User: How does a nanobody grip a surface where greasy side chains lie among charged ones, when burying a charge without a partner is costly? The target is a CHC2 zinc finger domain-containing protein from Echinicola.

Target sequence: MNIKQASELSIIGFLEKLGIKPSKISGDSYFYHSPYRKENTPSFKVSASKNLWIDFGDNNYGGKVLDLVMKLKPGISVSDALHYIEDITGNSFSFHPQEPMEKEQDPK

Starting nanobody: QVQLQESGGGLVQAGGSLRLSCVASGRTSSVFEDVWFRQAPGKERKFVAAIEFLLTDYAESVKGRFTISRDNAKNTVHLQMNSLKPEDTAVYYCHSENLFTDEEYWGKGTQVTVSS

A model of the two together, with the target as the first chain:
């Protein structure tokens, strides 16, 4: 996965895969409590049609999926962030199978 | 209101380097696309490079020689220009678009002159 491919991923869909649900949906606008900072008011907005987020509680910082991952994992490299995104979204692409489920495995 | 001011232009010999800067005063958000354009005398303004978050794009004529970057903390966009050619001689303009409101802003330009 490259930066361009990551920039095309749905922010709303990515948050759903992380188990993060909006607090309110109003037309094109999806409002969340920030996924990367603690707050009592849902100040994180995603525009579905523009596929952009903005955090009004964080100096109007914003971006796309890759920028969000770099906020979620401070200090992560772009390369590692892209791999993380592939692992979350790429089950149908290059993600390896879950651990085998044939039989229980004893701890070694 | 957002105002853009370019700097770093000048006269340089072919093969040389320059670093352009564009300071966006009054900008309070990172949700912008920033673009460098250039205009040679008697010609139309042409795309040079763009940056939108971590995504960058370049005109074919400058790929491998020019690098666009952005420092959100300083509200500054840079264009590092290496291996300059006389064909790069132009006024370079900074352009910004607010991606939520579609408002656009232009700088006044900075002259780059590359002598042979």
């Amino acid at each position: 996965m490259n930066i361009k491919q990551a920039s095309e991923l749905s922010i709303i869909g990515f948050l759903e895969k992380l188990g993060i649900k909006p607090s309110k949906i109003s037309g094109d606008s999806y409002f969340y409590h920030s996924p990367y900072r603690k707050e009592n008011t849902p100040s994180f907005k995603v525009s579905a049609s523009k596929n952009l987020w903005i955090d009004f509680g964080d100096n109007n910082y914003g971006g796309k999926v890759l920028d969000l991952v770099m906020k979620l994992k401070p200090g992560i490299s772009v390369s590692d962030a892209l791999h993380y995104i592939e692992d979350i979204t790429g089950n149908s692409f290059s993600f390896h199978p879950q651990e085998p489920m044939e039989k229980e495995q004893d701890p070694k | 209101q957002v105002q853009l001011q370019e700097s770093g232009g000048g006269l340089v010999q072919a093969g040389g380097s320059l670093r352009l800067s564009c300071v966006a005063s009054g900008r309070t958000s990172s949700v912008f696309e920033d673009v460098w354009f250039r205009q040679a005398p008697g010609k139309e303004r042409k795309f040079v490079a763009a940056i939108e978050f971590l995504l960058t794009d370049y005109a074919e004529s400058v790929k491998g020689r020019f690098t666009i970057s952005r420092d959100n903390a300083k509200n500054t966009v840079h264009l590092q220009m290496n291996s300059l050619k006389p064909e790069d001689t132009a006024v370079y303009y900074c352009h910004s678009e607010n991606l939520f409101t579609d408002e656009e802003y232009w700088g006044k330009g900075t002259q780059v002159t590359v002598s042979s």

Model: Each step edits the baseline, the best design so far. All structures and binding effects here are computed, not measured. Numbering runs sequentially along each chain, without an antibody scheme.

User: In the binder's CDR1, Ser30 touches target Tyr61 and hydrogen-bonds to Gly62's backbone, while Val31 rests on target Ile54 and Gly62. Is Ser30→Asn/Val31→Leu predicted to strengthen, weaken or preserve binding?

Model: Strengthen it, by this estimate, so both edits enter the baseline. They keep the same partners. Leucine may fill the space better, but neither edit is tested alone.

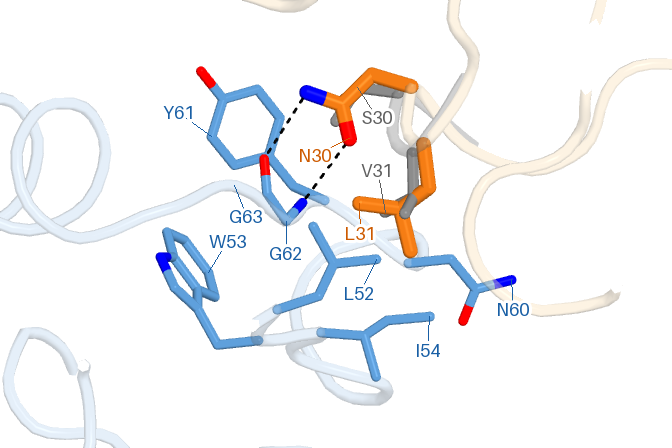
Ser30→Asn/Val31→Leu near target Ile54, Tyr61 and Gly62, with old side chains gray, new ones orange and target residues blue. In every panel, a dashed line is a polar contact in that particular model; the text follows the consensus of the predictions, so the two can differ.

User: In CDR2, Ala50 has no steady partner and Leu55 lies against target Ile3 and Lys4. Does Ala50→Trp/Leu55→Asp give better predicted affinity?

Model: No, poorer. Asp55 forms a salt bridge with target Lys4, but Trp50 only grazes that lysine, and binder Thr28 loses its backbone hydrogen bond to target Asn60. The tryptophan's bulk may be responsible.

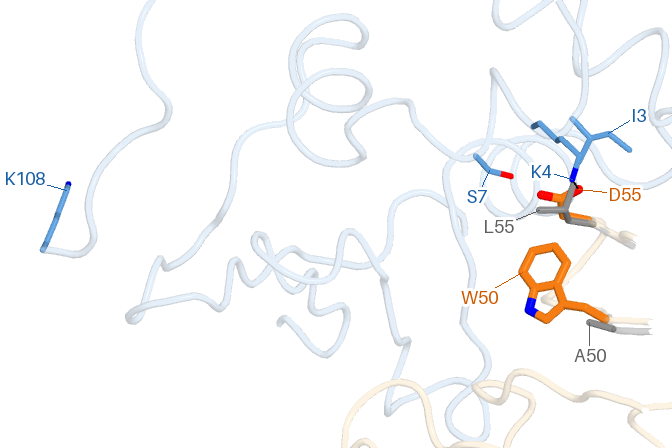
Ala50→Trp/Leu55→Asp near target Ile3 and Lys4.

User: Leu31 touches target Ile54 and Gly62, and Phe100 in CDR3 touches target Leu52. Is Leu31→Gly/Phe100→Leu a help or a hindrance?

Model: A predicted hindrance. Leu100 shifts to target Ile54, and Gly31 loses steady contact. Glycine may also loosen the loop.

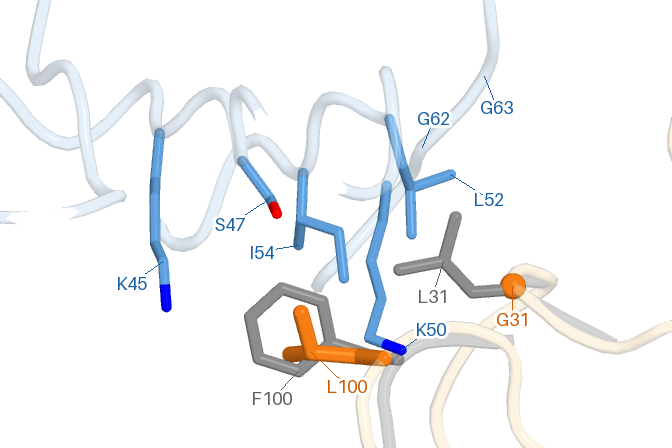
Leu31→Gly/Phe100→Leu near target Leu52, Ile54 and Gly62.

User: Asn30 holds target Tyr61 and the Gly62 backbone. Is the Asn30→Gln version a better binder?

Model: No, it is predicted to be far poorer. Gln30 only skims the target, and its hydrogen bond and binder Thr28's both vanish. The same amide, one carbon farther out, probably overshoots its partner.

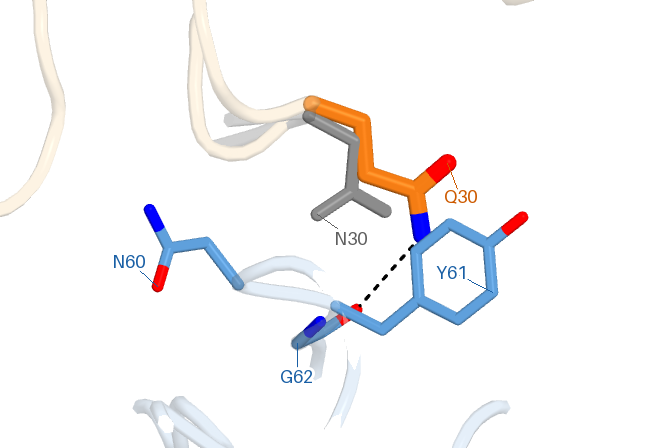
Asn30→Gln near target Asn60, Tyr61 and Gly62.

User: Ala50 lacks a partner, while Phe53 in CDR2 sits against target Leu52, Gly63, Lys64 and Asp67. Is Ala50→Pro/Phe53→Tyr favourable?

Model: No, strongly unfavourable in the prediction, which cannot place the binder reliably. Proline may distort its strand, or the added hydroxyl may not fit.

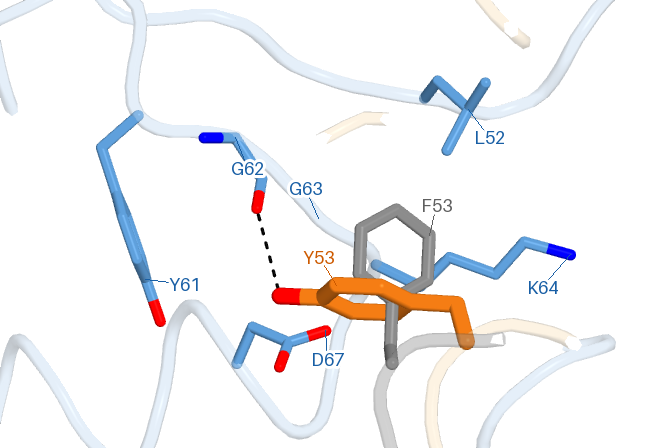
Ala50→Pro/Phe53→Tyr, showing position 53 near target Leu52, Lys64 and Asp67.

User: Glu33 in CDR1 has no steady contact, and Phe100 leans on target Leu52. Does Glu33→Tyr/Phe100→Lys gain or lose affinity?

Model: It loses much of its predicted affinity. Tyr33 finds no partner, and Lys100 meets target Ile54 and bonds through the backbone to Lys50. The pose shifts, and binder Glu52 loses its salt bridge to target Lys64. A positive charge may suit this greasy, lysine-flanked patch badly.

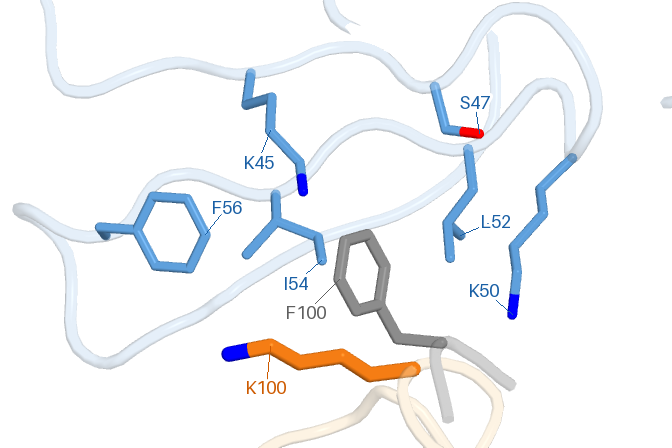
Glu33→Tyr/Phe100→Lys, showing position 100 near target Lys50, Leu52 and Ile54.

User: What does Glu33→Arg do to binding, at that same unpartnered position?

Model: It strengthens it, by this estimate, and joins the baseline. Arg33 has no steady partner either, so contacts do not explain the gain.

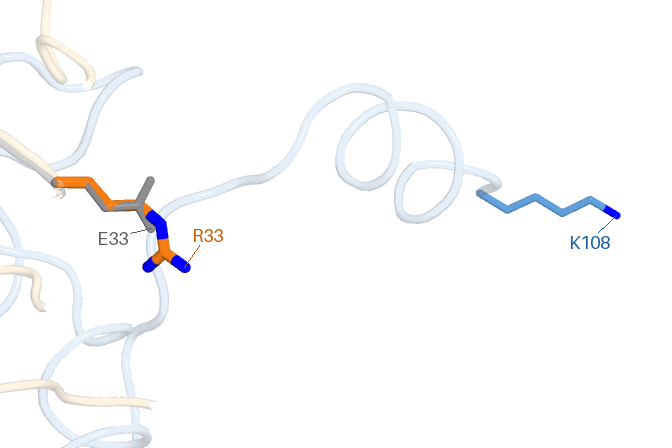
Glu33→Arg near target Lys108.

User: Leu31 covers target Ile54 and Gly62, and Leu55 covers target Ile3 and Lys4. Does Leu31→Ala/Leu55→Val improve affinity?

Model: No, predicted affinity is about equal, so the baseline stays. Ala31 loses contact and Val55 keeps only target Lys4. A shifted pose may compensate, bringing binder Phe53 onto target Gly62 and binder Leu99 into a backbone hydrogen bond with target Lys50.

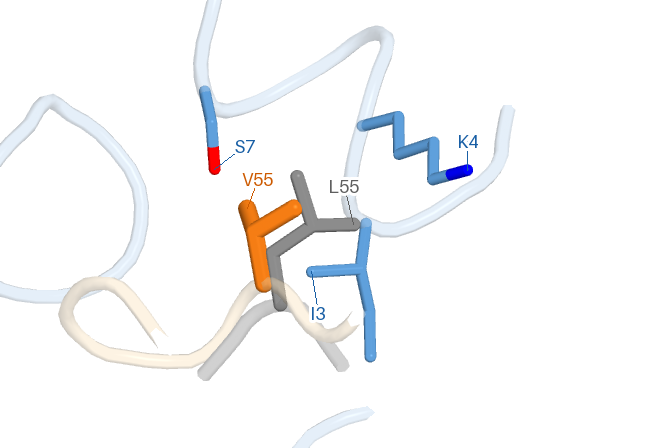
Leu31→Ala/Leu55→Val, showing position 55 near target Ile3 and Lys4.

User: Ser29 in CDR1 touches target Asn60, and Leu55 still meets target Ile3 and Lys4. What is your verdict on Ser29→Asn/Leu55→Glu?

Model: A predicted help, and both are kept. Asn29 stays on target Asn60. Glu55 forms salt bridges with target Lys4 and Lys108 and a hydrogen bond with Ser7, while binder Arg33 now pairs with target Asp106. Matching charges plausibly contribute, though the edits are not separated.

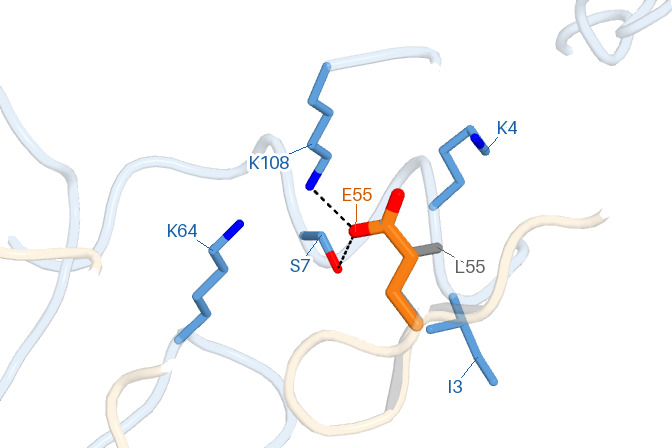
Ser29→Asn/Leu55→Glu, showing position 55 near target Lys4, Ser7 and Lys108, with the old binder laid onto the new pose.

User: Arg33 pairs with target Asp106 and lies against Lys108, while Phe100 touches target Ser47, Leu52 and Ile54. Is the Arg33→Tyr/Phe100→Leu version better?

Model: No, it is a poorer binder in the model. Tyr33 loses contact, Leu100 only brushes the target, and binder framework residue Phe47 lets go of target Glu104 to Asp106. Arginine may help hold that tail.

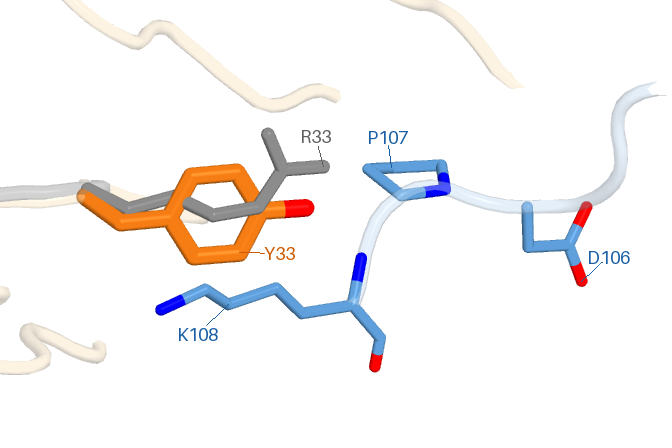
Arg33→Tyr/Phe100→Leu, showing position 33 near target Asp106 and Lys108.

User: Phe53 spans target Leu52, Gly63, Lys64 and Asp67, and Asp102 in CDR3 pairs with target Lys50. Is Phe53→Met/Asp102→Ser favourable?

Model: Neutral, as predicted, and not kept. Met53 retains target Lys64 and Asp67, while Ser102 gives up the salt bridge. Methionine may be an adequate greasy substitute, and the bridge seems dispensable here.

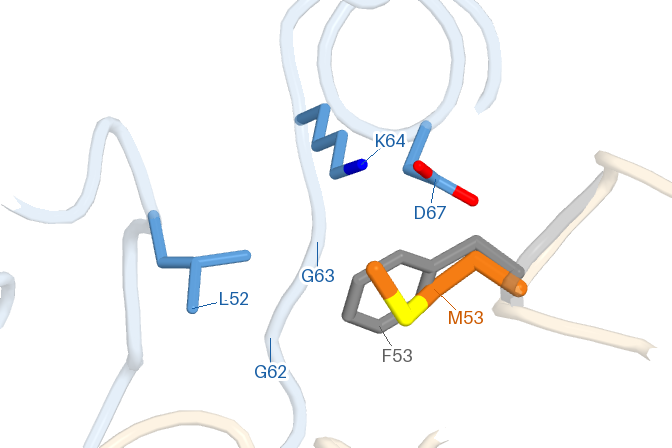
Phe53→Met/Asp102→Ser, showing position 53 near target Leu52, Lys64 and Asp67.

User: In CDR2, Glu52 pairs with target Lys64 and Lys108, and Ala59 grazes target Glu104. Does Glu52→Trp/Ala59→Leu gain or lose affinity?

Model: It loses affinity, by this estimate. Neither new residue makes steady contact. Removing an acid from between lysines is a likely cost, even though binder Glu97 picks up target Lys108.

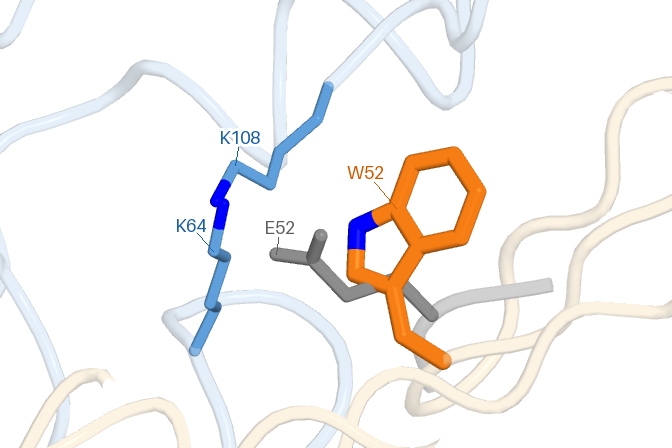
Glu52→Trp/Ala59→Leu, showing position 52 near target Lys64 and Lys108.

User: Leu54 in CDR2 touches only target Leu66, and Ala59 grazes target Glu104. How does Leu54→Phe/Ala59→Val affect binding?

Model: It preserves it, by this estimate, leaving the baseline unchanged. Phe54 reaches target Ile3, Leu66, Asp67, Met70 and Val78, while Val59 brushes target Lys103. Salt bridges lost by binder Glu55 and Asp57 may offset the extra packing.

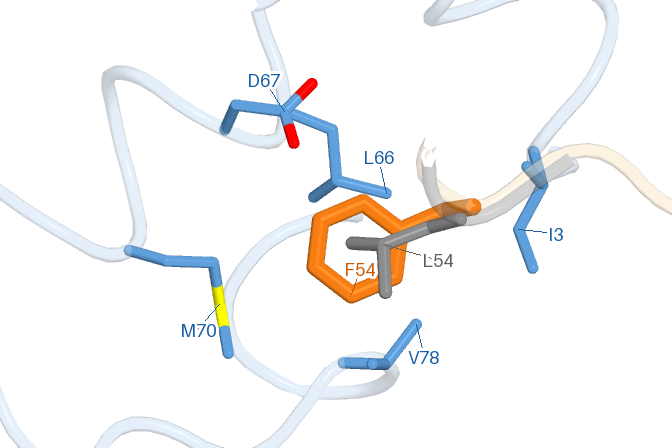
Leu54→Phe/Ala59→Val, showing position 54 near target Ile3, Leu66 and Met70.

User: Does Leu54→Tyr, replacing that contact with target Leu66, give better affinity?

Model: No, about equal in the prediction, so it is not kept. The ring covers the same largely hydrophobic helical patch as phenylalanine, but wider contact alone evidently does not ensure a gain.

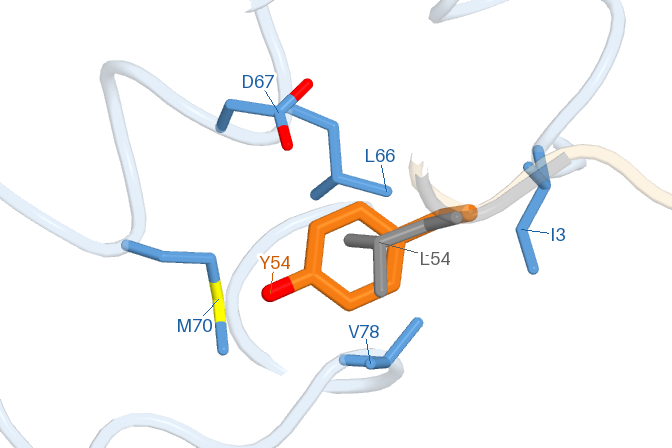
Leu54→Tyr near target Ile3, Leu66, Met70 and Val78.

User: Leu54 rests on target Leu66, and Phe100 on target Ser47, Leu52 and Ile54. Does Leu54→Tyr/Phe100→Leu help or hinder?

Model: A predicted help, giving a new baseline. Tyr54 covers the helical patch again, and Leu100 touches only target Leu52. Since tyrosine alone is neutral, leucine makes the difference in this setting. The contacts do not show why, and earlier pairs containing Leu100 fare worse.

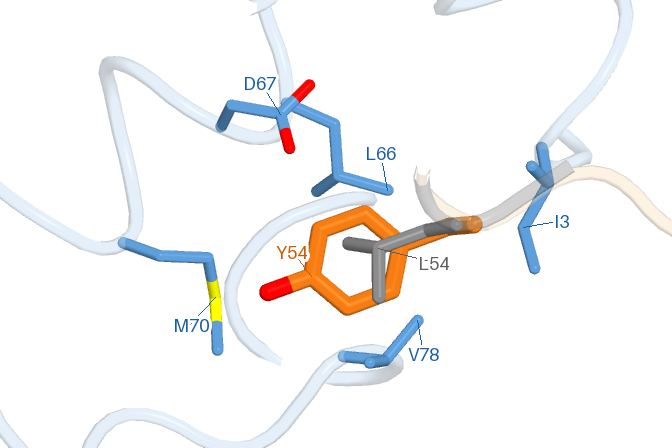
Leu54→Tyr/Phe100→Leu, showing position 54 near target Ile3, Leu66 and Met70.

User: Phe53 lies on target Leu52, Gly63, Lys64 and Asp67, and Leu99 in CDR3 skims target Lys50 and Leu52. Is the Phe53→His/Leu99→Ile version better?

Model: No, it is predicted to be poorer. His53 hydrogen-bonds to target Asp67 but loses the other partners, and Ile99 takes over target Leu52 from binder Leu100. The polar bond probably cannot replace the lost packing.

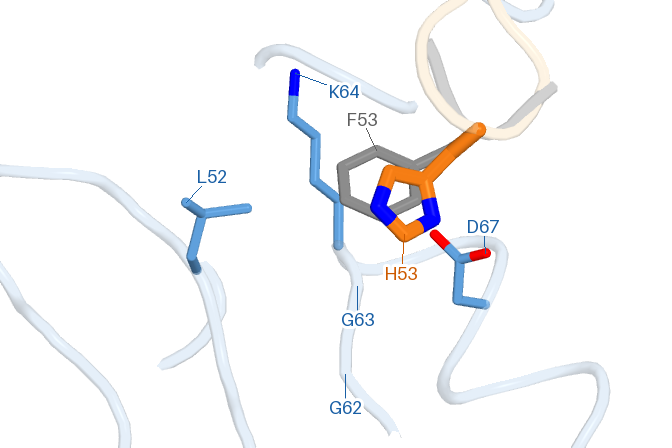
Phe53→His/Leu99→Ile, showing position 53 near target Leu52, Lys64 and Asp67.

User: Thr28 in CDR1 bonds through its backbone to target Asn60, and Leu100 touches target Leu52. Is Thr28→Ile/Leu100→Phe favourable?

Model: No, unfavourable in the model. Ile28 keeps the bond, and Phe100 adds target Ser47 and Lys50. The result fits a preference for Leu100 alongside Tyr54, though isoleucine could also be responsible.

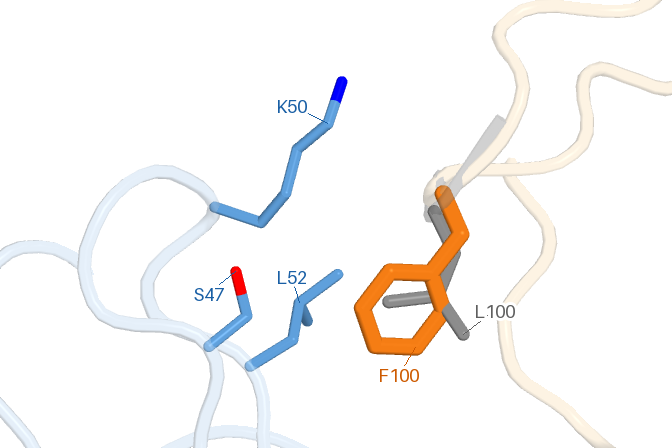
Thr28→Ile/Leu100→Phe, showing position 100 near target Ser47, Lys50 and Leu52.

User: Which design comes out best, and what does this target want?

Model: The best carries Ser29→Asn/Ser30→Asn/Val31→Leu/Glu33→Arg/Leu54→Tyr/Leu55→Glu/Phe100→Leu. It is predicted to bind far better than the start, with a confidently modelled interface.

Final nanobody: QVQLQESGGGLVQAGGSLRLSCVASGRTNNLFRDVWFRQAPGKERKFVAAIEFYETDYAESVKGRFTISRDNAKNTVHLQMNSLKPEDTAVYYCHSENLLTDEEYWGKGTQVTVSS

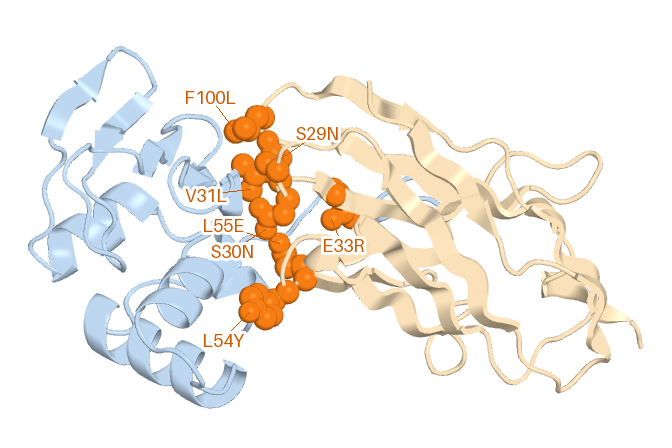
The final complex, with the target pale blue, the binder pale orange and side chains that differ from the start as orange spheres.

The predictions favour a close-fitting CDR1 along target Asn60 to Gly62, with a short polar side chain at binder position 30, and Arg33 facing target Asp106. In CDR2 they favour a hydrophobic residue at 53 and acids at 52 and 55, facing target Lys4, Lys64 and Lys108. Binder Tyr54 on the helical patch pays off when paired with Leu100 on target Leu52.

They argue against Gln30 most clearly. With less certainty, because these edits come in pairs, they also disfavour Gly31, tryptophan or proline at 50, Trp52, histidine or tyrosine at 53, and Lys100.